Mutating a minibinder against Ubiquitin-related modifier 1

Target, Ubiquitin-related modifier 1: MSDAAKGAAGPTIPITIEFTGGLELLFGNERKHKVSLPASMEDGNPTNIAYLLPYLVDNLMQDQRKEMFIMEDNVRPGILVLINDADWELEGEEKYELQAGDNIVFVSTLHGG

Starting binder: NKEEEKEEEEERLIELFEKVLERKIKKIKNAKDGKDKKKLMKRLLKFIKRFIKILKDFLKRLQ

Structure prediction before any mutation:
């Protein structure tokens, strides 16, 4: 019996996360990650990208330099965020409510490494 | 296999650029007034500049 199959309490949404341009180095040098997130946050609101950002840091990040991804509770300036091939600027940015099957891409350089 | 992995990454970056570019152009075409259109054009130029930088960096890593 897999604990993963029994660990979901309540509805979850499957999301694909992609890091490219250099960001993948912060996440074990793995570009694509498939995760299952709760459909609602602890406060009852629909899970959004503002929830996703700390989740990625706490659960997927392998590098201690958190500021290369998150600054002041949002993505570091210069990171391009795409929601299903659309710039997140057009979708509400961190307030975008995640949908099952969403593909979220983070693109940035890490100049000098 | 390094050459296959490199080709896949190149194709992925080009694919991302093309899709985002097309969506932004469509948004500009559908804009209702000149202020919205000008704002969207400015954002498109900023996006293009950022993505060109990403592509240049990618190409340098392949050296």
């Amino acid at each position: 019996m897999s604990d993963a199959a029994k660990g979901a309490a309540g509805p979850t949404i499957p999301i694909t996360i992609e890091f490219t341009g250099g960001l993948e180095l912060l996440f074990g040098n793995e570009r694509k990650h498939k995760v299952s997130l709760p459909a609602s946050m602890e406060d009852g609101n629909p899970t959004n990208i503002a929830y996703l950002l700390p989740y990625l840091v706490d659960n997927l990040m392998q590098d201690q330099r958190k500021e290369m991804f998150i600054m002041e509770d949002n993505v570091r300036p210069g990171i391009l965020v795409l929601i299903n091939d659309a710039d997140w600027e057009l979708e509400g940015e961190e307030k975008y409510e995640l949908q099952a099957g969403d593909n979220i891409v983070f693109v940035s350089t890490l100049h000098g490494g | 296999n390094k050459e296959e992995e490199k080709e896949e990454e190149e194709e992925r970056l080009i694919e991302l650029f093309e899709k985002v570019l097309e969506r932004k152009i469509k948004k500009i075409k559908n804009a209702k007034d000149g202020k919205d259109k000008k704002k969207l054009m400015k954002r498109l130029l900023k996006f293009i500049k950022r993505f060109i930088k990403i592509l240049k960096d990618f190409l340098k890593r392949l050296q």

All structures and outcomes here are computed, so better and worse refer to predictions and not to measured binding.

1. What does Arg50Phe do in the binder's second helix? It trades a positive charge for an aromatic ring. The starting design, our first incumbent, cannot be placed reliably on the target, so the partners of its Arg50 are unknown. Prediction: The mutant ranks about the same and is not kept. Its placement is also uncertain, leaving no contacts to interpret.

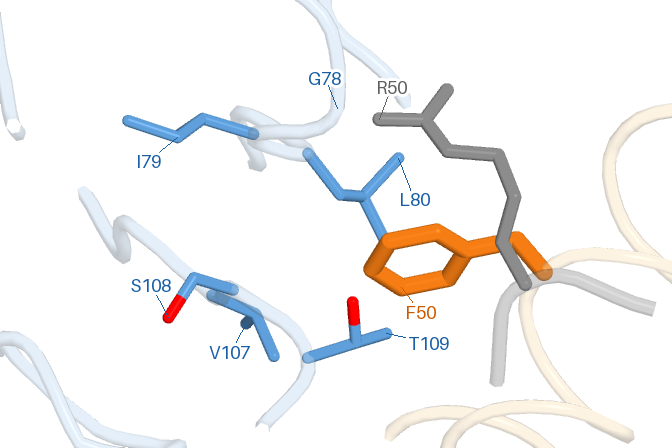
Arg50Phe, with the old side chain in gray, the new one in orange and target residues, including Leu80 and Val107, in blue. Each close-up shows one of several predicted models, with close polar atoms joined by dashes; the text follows the consensus of the predictions, so the two can differ.

2. How does Ile54Val fare? It trims a carbon from a hydrophobic side chain in the binder's second helix that has no assignable contacts. Prediction: Predicted affinity is essentially unchanged, and the incumbent stays. The smaller valine does not settle how the binder sits.

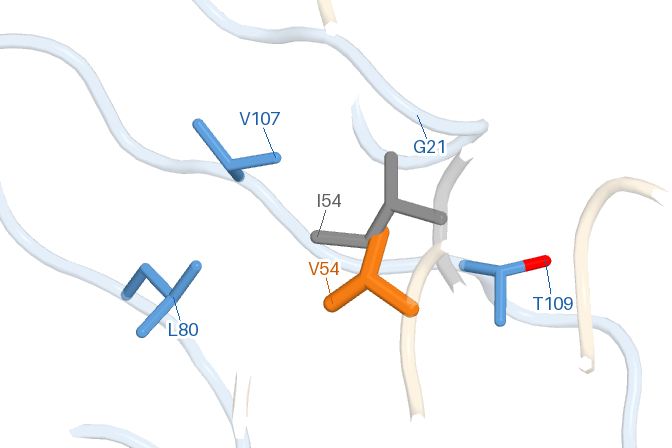
Ile54Val, shown with target Gly21, Leu80, Val107 and Thr109.

3. What follows from Arg43Lys, which exchanges positive side chains in the binder's second helix? The arginine's partners are unknown. Prediction: The score hardly moves, so arginine remains. The lysine grazes target Glu89, but this slight contact between opposite charges apparently adds little.

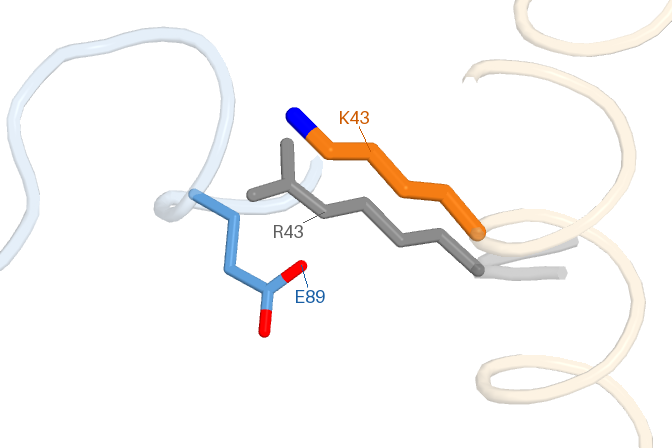
Arg43Lys, shown with target Glu89.

4. What is the effect of Val20Leu, which enlarges a hydrophobic side chain in the binder's first helix? No contacts can be assigned to the valine. Prediction: The mutation is expected to hurt and is dropped. The extra bulk may be hard to accommodate, but without a dependable model of either complex that is a guess.

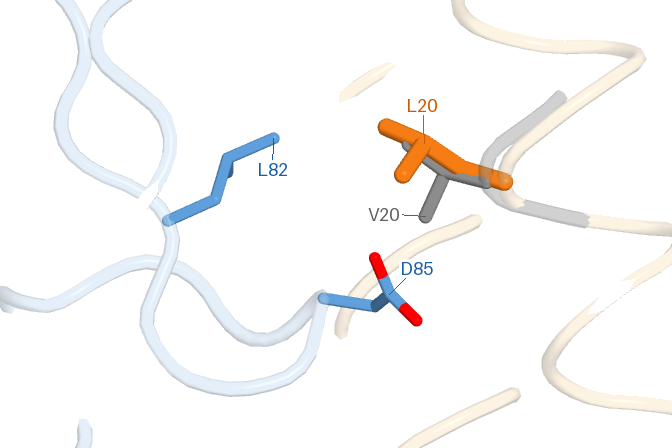
Val20Leu, with the old binder overlaid on the new pose, beside target Leu82 and Asp85.

5. How does Lys19Tyr compare with the incumbent? A neutral aromatic side chain replaces a flexible, positive one in the binder's first helix, again with no known partners. Prediction: This mutant ranks worse, and lysine stays. Neither version docks convincingly, so contacts cannot explain the loss.

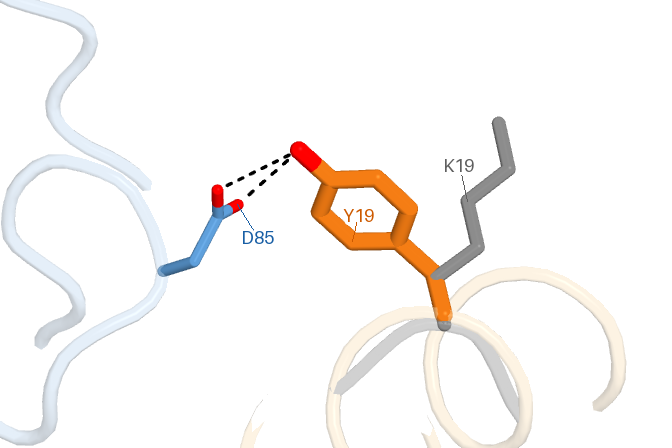
Lys19Tyr, with the old binder overlaid on the new pose, beside target Asp85.

6. What happens with Arg23Lys in the binder's first helix? The positive charge is preserved on a smaller end group, and the arginine's contacts are undetermined. Prediction: The mutant is predicted to bind better and becomes the incumbent. Binder Lys23 hydrogen bonds to the backbone of target Asn84 and lies against target Asp85 and Ala86. Lysine may fit this acidic loop more easily than arginine's broad guanidinium group does.

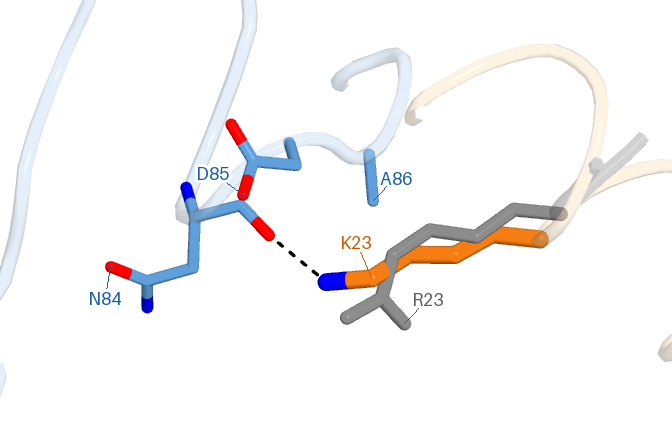
Arg23Lys, shown with target Asn84, Asp85 and Ala86.

7. What does Val20Gly do? In the new incumbent, this first-helix valine rests against target Leu82, and glycine removes the side chain altogether. Prediction: Predicted affinity is far higher, and the mutation is carried forward. The glycine only brushes target Asp85, and binder Lys19 loses its salt bridge to that residue. However, binder Phe47 now meets target Asp87, and binder Phe51 meets target Leu80. Although glycine usually destabilizes a helix, the room it leaves here may let those rings reach the target. That reading also fits the earlier loss with the larger leucine.

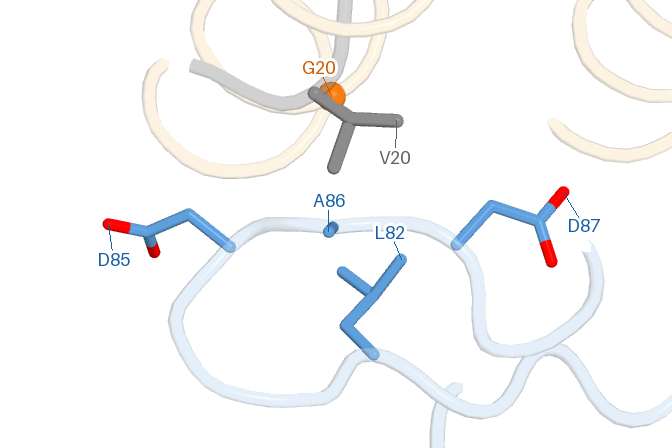
Val20Gly, shown with target Leu82, Asp85, Ala86 and Asp87.

8. How does Arg50Tyr fare? The arginine, in the binder's second helix, lies against Leu80 on a target strand. Prediction: The mutant is inferior by the score and is set aside. Tyrosine still touches target Leu80, adds contact with target Gly78, and hydrogen bonds to the backbones of target Gly78 and Val107, while binder Lys53 reaches target Gly113. But binder Lys46 loses its salt bridge to target Glu89, and binder Phe47 and Ile54 part from target Asp87 and Leu80, respectively. The ring seems to gain its contacts at its neighbors' expense.

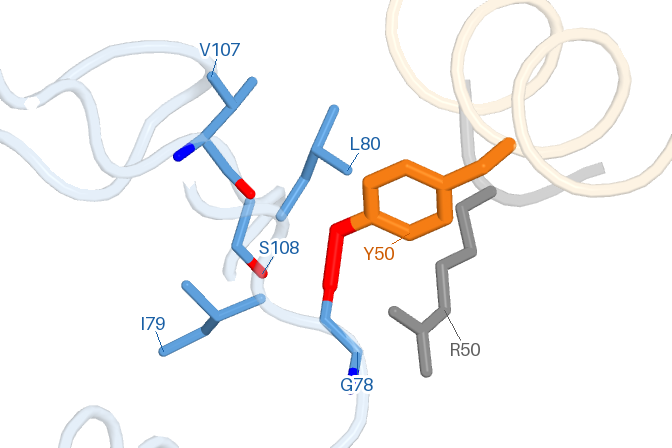
Arg50Tyr, shown with target residues including Gly78, Leu80 and Val107.

9. What comes of Leu13Ile, which moves a side-chain branch closer to the backbone of the binder's first helix? The leucine makes only glancing contact with target Thr20, Gly21 and Val107. Prediction: Predicted affinity is lower, so leucine is retained. Isoleucine skims target Thr20 and Gly21 but no longer Val107, and binder Glu9 gains a hydrogen bond to the backbone of target Gly21. These small shifts do not clearly explain the result, though isoleucine's weaker preference for helices may contribute.

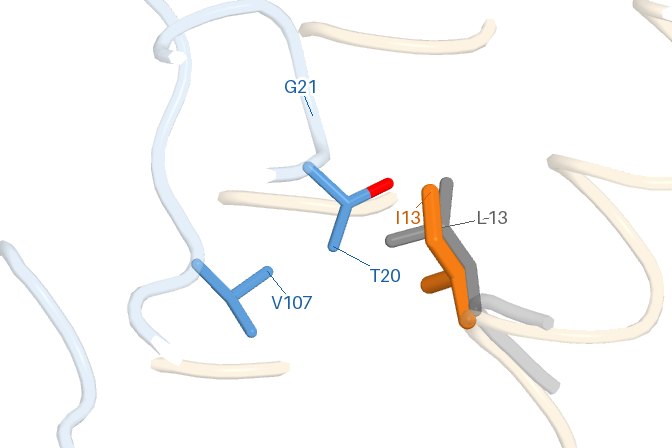
Leu13Ile, shown with target Thr20, Gly21 and Val107.

10. What is the effect of Lys24Tyr? This lysine in the binder's first helix sits against target Asp87 and forms a salt bridge with it. Prediction: The mutant ranks far better and takes over as the incumbent. Tyrosine stays against target Asp87, now with a hydrogen bond, and also reaches target Leu90. Binder Phe47 gains contact with target Leu82, binder Arg50 forms a salt bridge with target Glu89, and binder Glu9 hydrogen bonds to the backbone of target Gly21. Hydrogen bonds from binder Lys23 to target Asn84 and from binder Asp57 to target Thr109 disappear. Tyrosine probably suits this mixed patch because it offers a hydroxyl to the acid and a ring to the leucine.

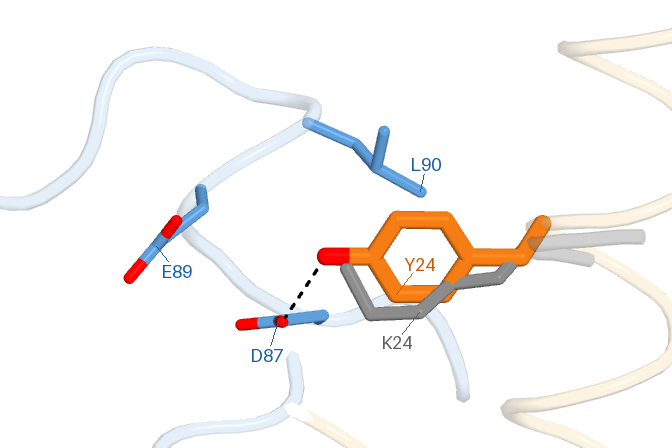
Lys24Tyr, shown with target Asp87, Glu89 and Leu90.

11. How does Leu16Phe compare? The leucine, in the binder's first helix, nestles against Leu82 and Val105 on the target's strands. Prediction: The change is expected to hurt, and the incumbent stands. Phenylalanine keeps both partners and adds target Thr20 and Val107, while binder Arg12 meets target Arg31. The added contacts do not account for the decline, but the rigid ring may crowd a site that leucine already fills.

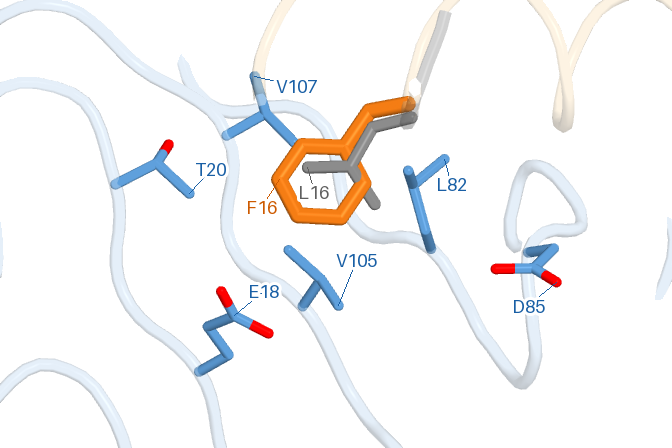
Leu16Phe, shown with target residues including Thr20, Leu82, Val105 and Val107.

12. What does the charge reversal Glu9Arg do in the binder's first helix? The glutamate hydrogen bonds to the backbone of target Gly21 and lies against target Arg31 in a salt bridge, but is also near the negative target Glu24. Prediction: The two designs rank about level, and glutamate stays. Arginine pairs with target Glu24 but sits near the positive target Arg31. Binder Leu13 and Phe58 gain contact with target Gly21, and binder Arg43 loses its hydrogen bond to the backbone of target Glu89. Either charge meets both attraction and repulsion here, which plausibly evens out the exchange.

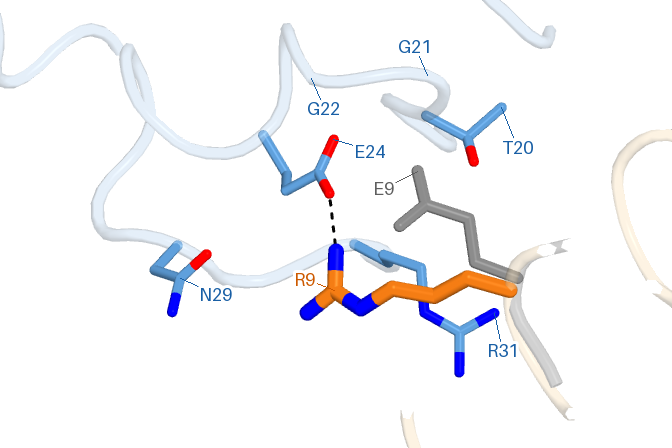
Glu9Arg, shown with target residues including Gly21, Glu24 and Arg31.

13. What happens with Lys53Ile? It makes a position in the binder's second helix hydrophobic, where the lysine has no lasting contact with the target. Prediction: Predicted affinity is much the same, and the mutation is not adopted. Isoleucine finds no stable partner either. Binder Glu9 loses its bonds to target Gly21 and Arg31, and binder Arg50 loses its salt bridge to target Glu89, which suggests that these polar links are not decisive.

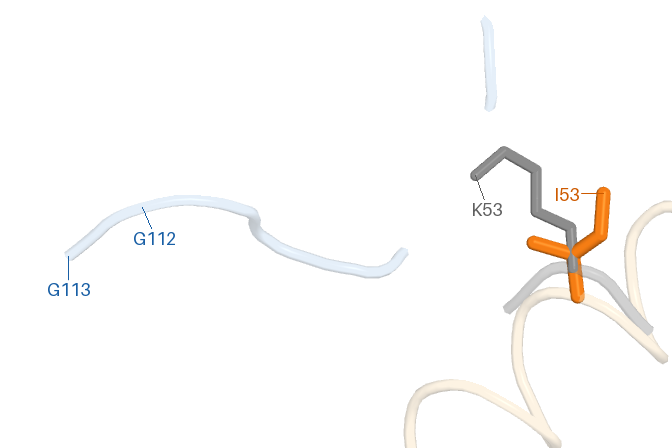
Lys53Ile, shown with target Gly112 and Gly113.

14. How does Ile54Tyr fare? In the incumbent, this second-helix isoleucine presses against target Leu80, Val107 and Ser108. Prediction: The mutant is predicted to bind worse and is discarded. Tyrosine touches target Leu80, Val107 and Thr109 and hydrogen bonds to the target backbone at Gly78, Leu80 and Val107. Binder Gly20 and Arg61 gain hydrogen bonds to target Asp85 and His111, respectively, while binder Arg50 loses its salt bridge to target Glu89. That bridge also vanishes with Lys53Ile at no evident cost, so the contacts give no clear explanation. The ring may simply fit less comfortably than a compact side chain.

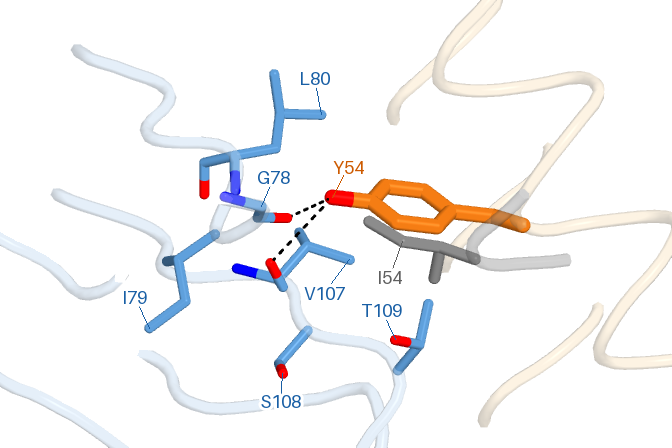
Ile54Tyr, shown with target residues including Gly78, Leu80, Val107 and Thr109.

15. What follows from Lys46Arg in the binder's second helix? The lysine forms a salt bridge with target Glu89. Prediction: The mutant is comparable by the score, so lysine is kept. Arginine makes the same bridge, suggesting that charge matters more here than the shape of the group carrying it.

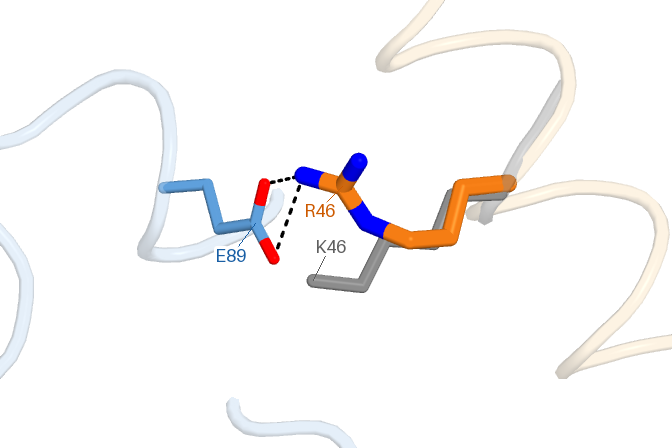
Lys46Arg, shown with target Glu89.

16. What does Arg43Lys do in the present incumbent? Here the second-helix arginine hydrogen bonds to the backbone of target Glu89. Prediction: The mutation is expected to make little difference, and the incumbent is unchanged. Lysine supplies the same hydrogen bond, so either donor appears to serve.

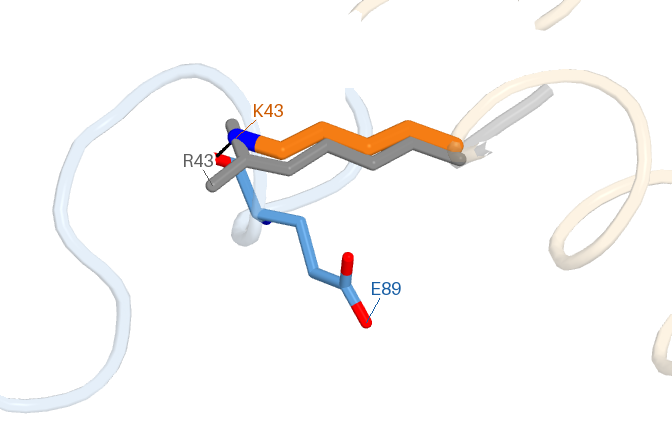
Arg43Lys, shown with target Glu89.

The best design overall is mutant 10, which carries Val20Gly, Arg23Lys and Lys24Tyr. It ranks far better than the start, and its interface is predicted with confidence.

Final binder: NKEEEKEEEEERLIELFEKGLEKYIKKIKNAKDGKDKKKLMKRLLKFIKRFIKILKDFLKRLQ

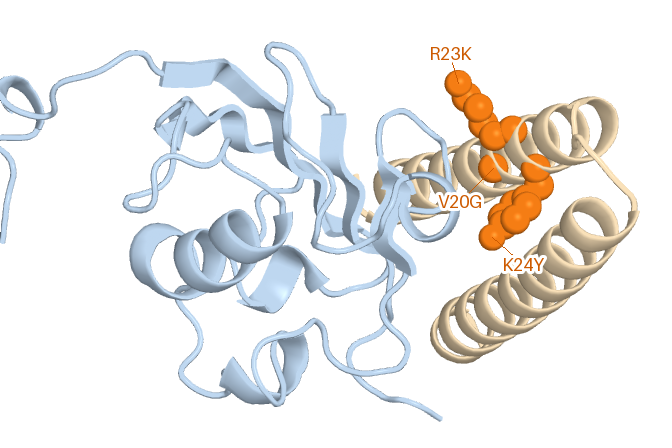
The whole final complex, with the target in pale blue, the binder in pale orange and the side chains that differ from the start as orange spheres.

The predictions favor a binder that covers the hydrophobic face of the target's strands. Binder Leu16, Phe47, Phe51 and Ile54 together cover target Leu80, Leu82, Val105 and Val107. Binder positions 16 and 54 do better with their aliphatic side chains than with the aromatic ones tried, and position 13 prefers leucine to isoleucine.

Along the target's stretch from Asn84 to Leu90, the largest predicted gains come from glycine at binder position 20, which seems to make room, and tyrosine at 24, which spans target Asp87 and Leu90. Lysine is favored over arginine at binder position 23 and over tyrosine at 19, both beside target Asp85. Target Glu89 is met by the positive binder residues Arg43, Lys46 and Arg50, with either lysine or arginine serving at 43 and 46. Binder Arg12, Asp57 and Arg61 also contact target Glu18, Thr109 and Gly21, respectively, though no mutant tests their importance. Binder position 9 accepts either charge, and position 53 gains nothing from isoleucine.

The predictions argue against bulk at binder position 20, phenylalanine at 16 and tyrosine at 50 or 54. Each of those rings adds contacts yet lowers predicted affinity, so judge a side chain by how the whole modelled interface fits around it.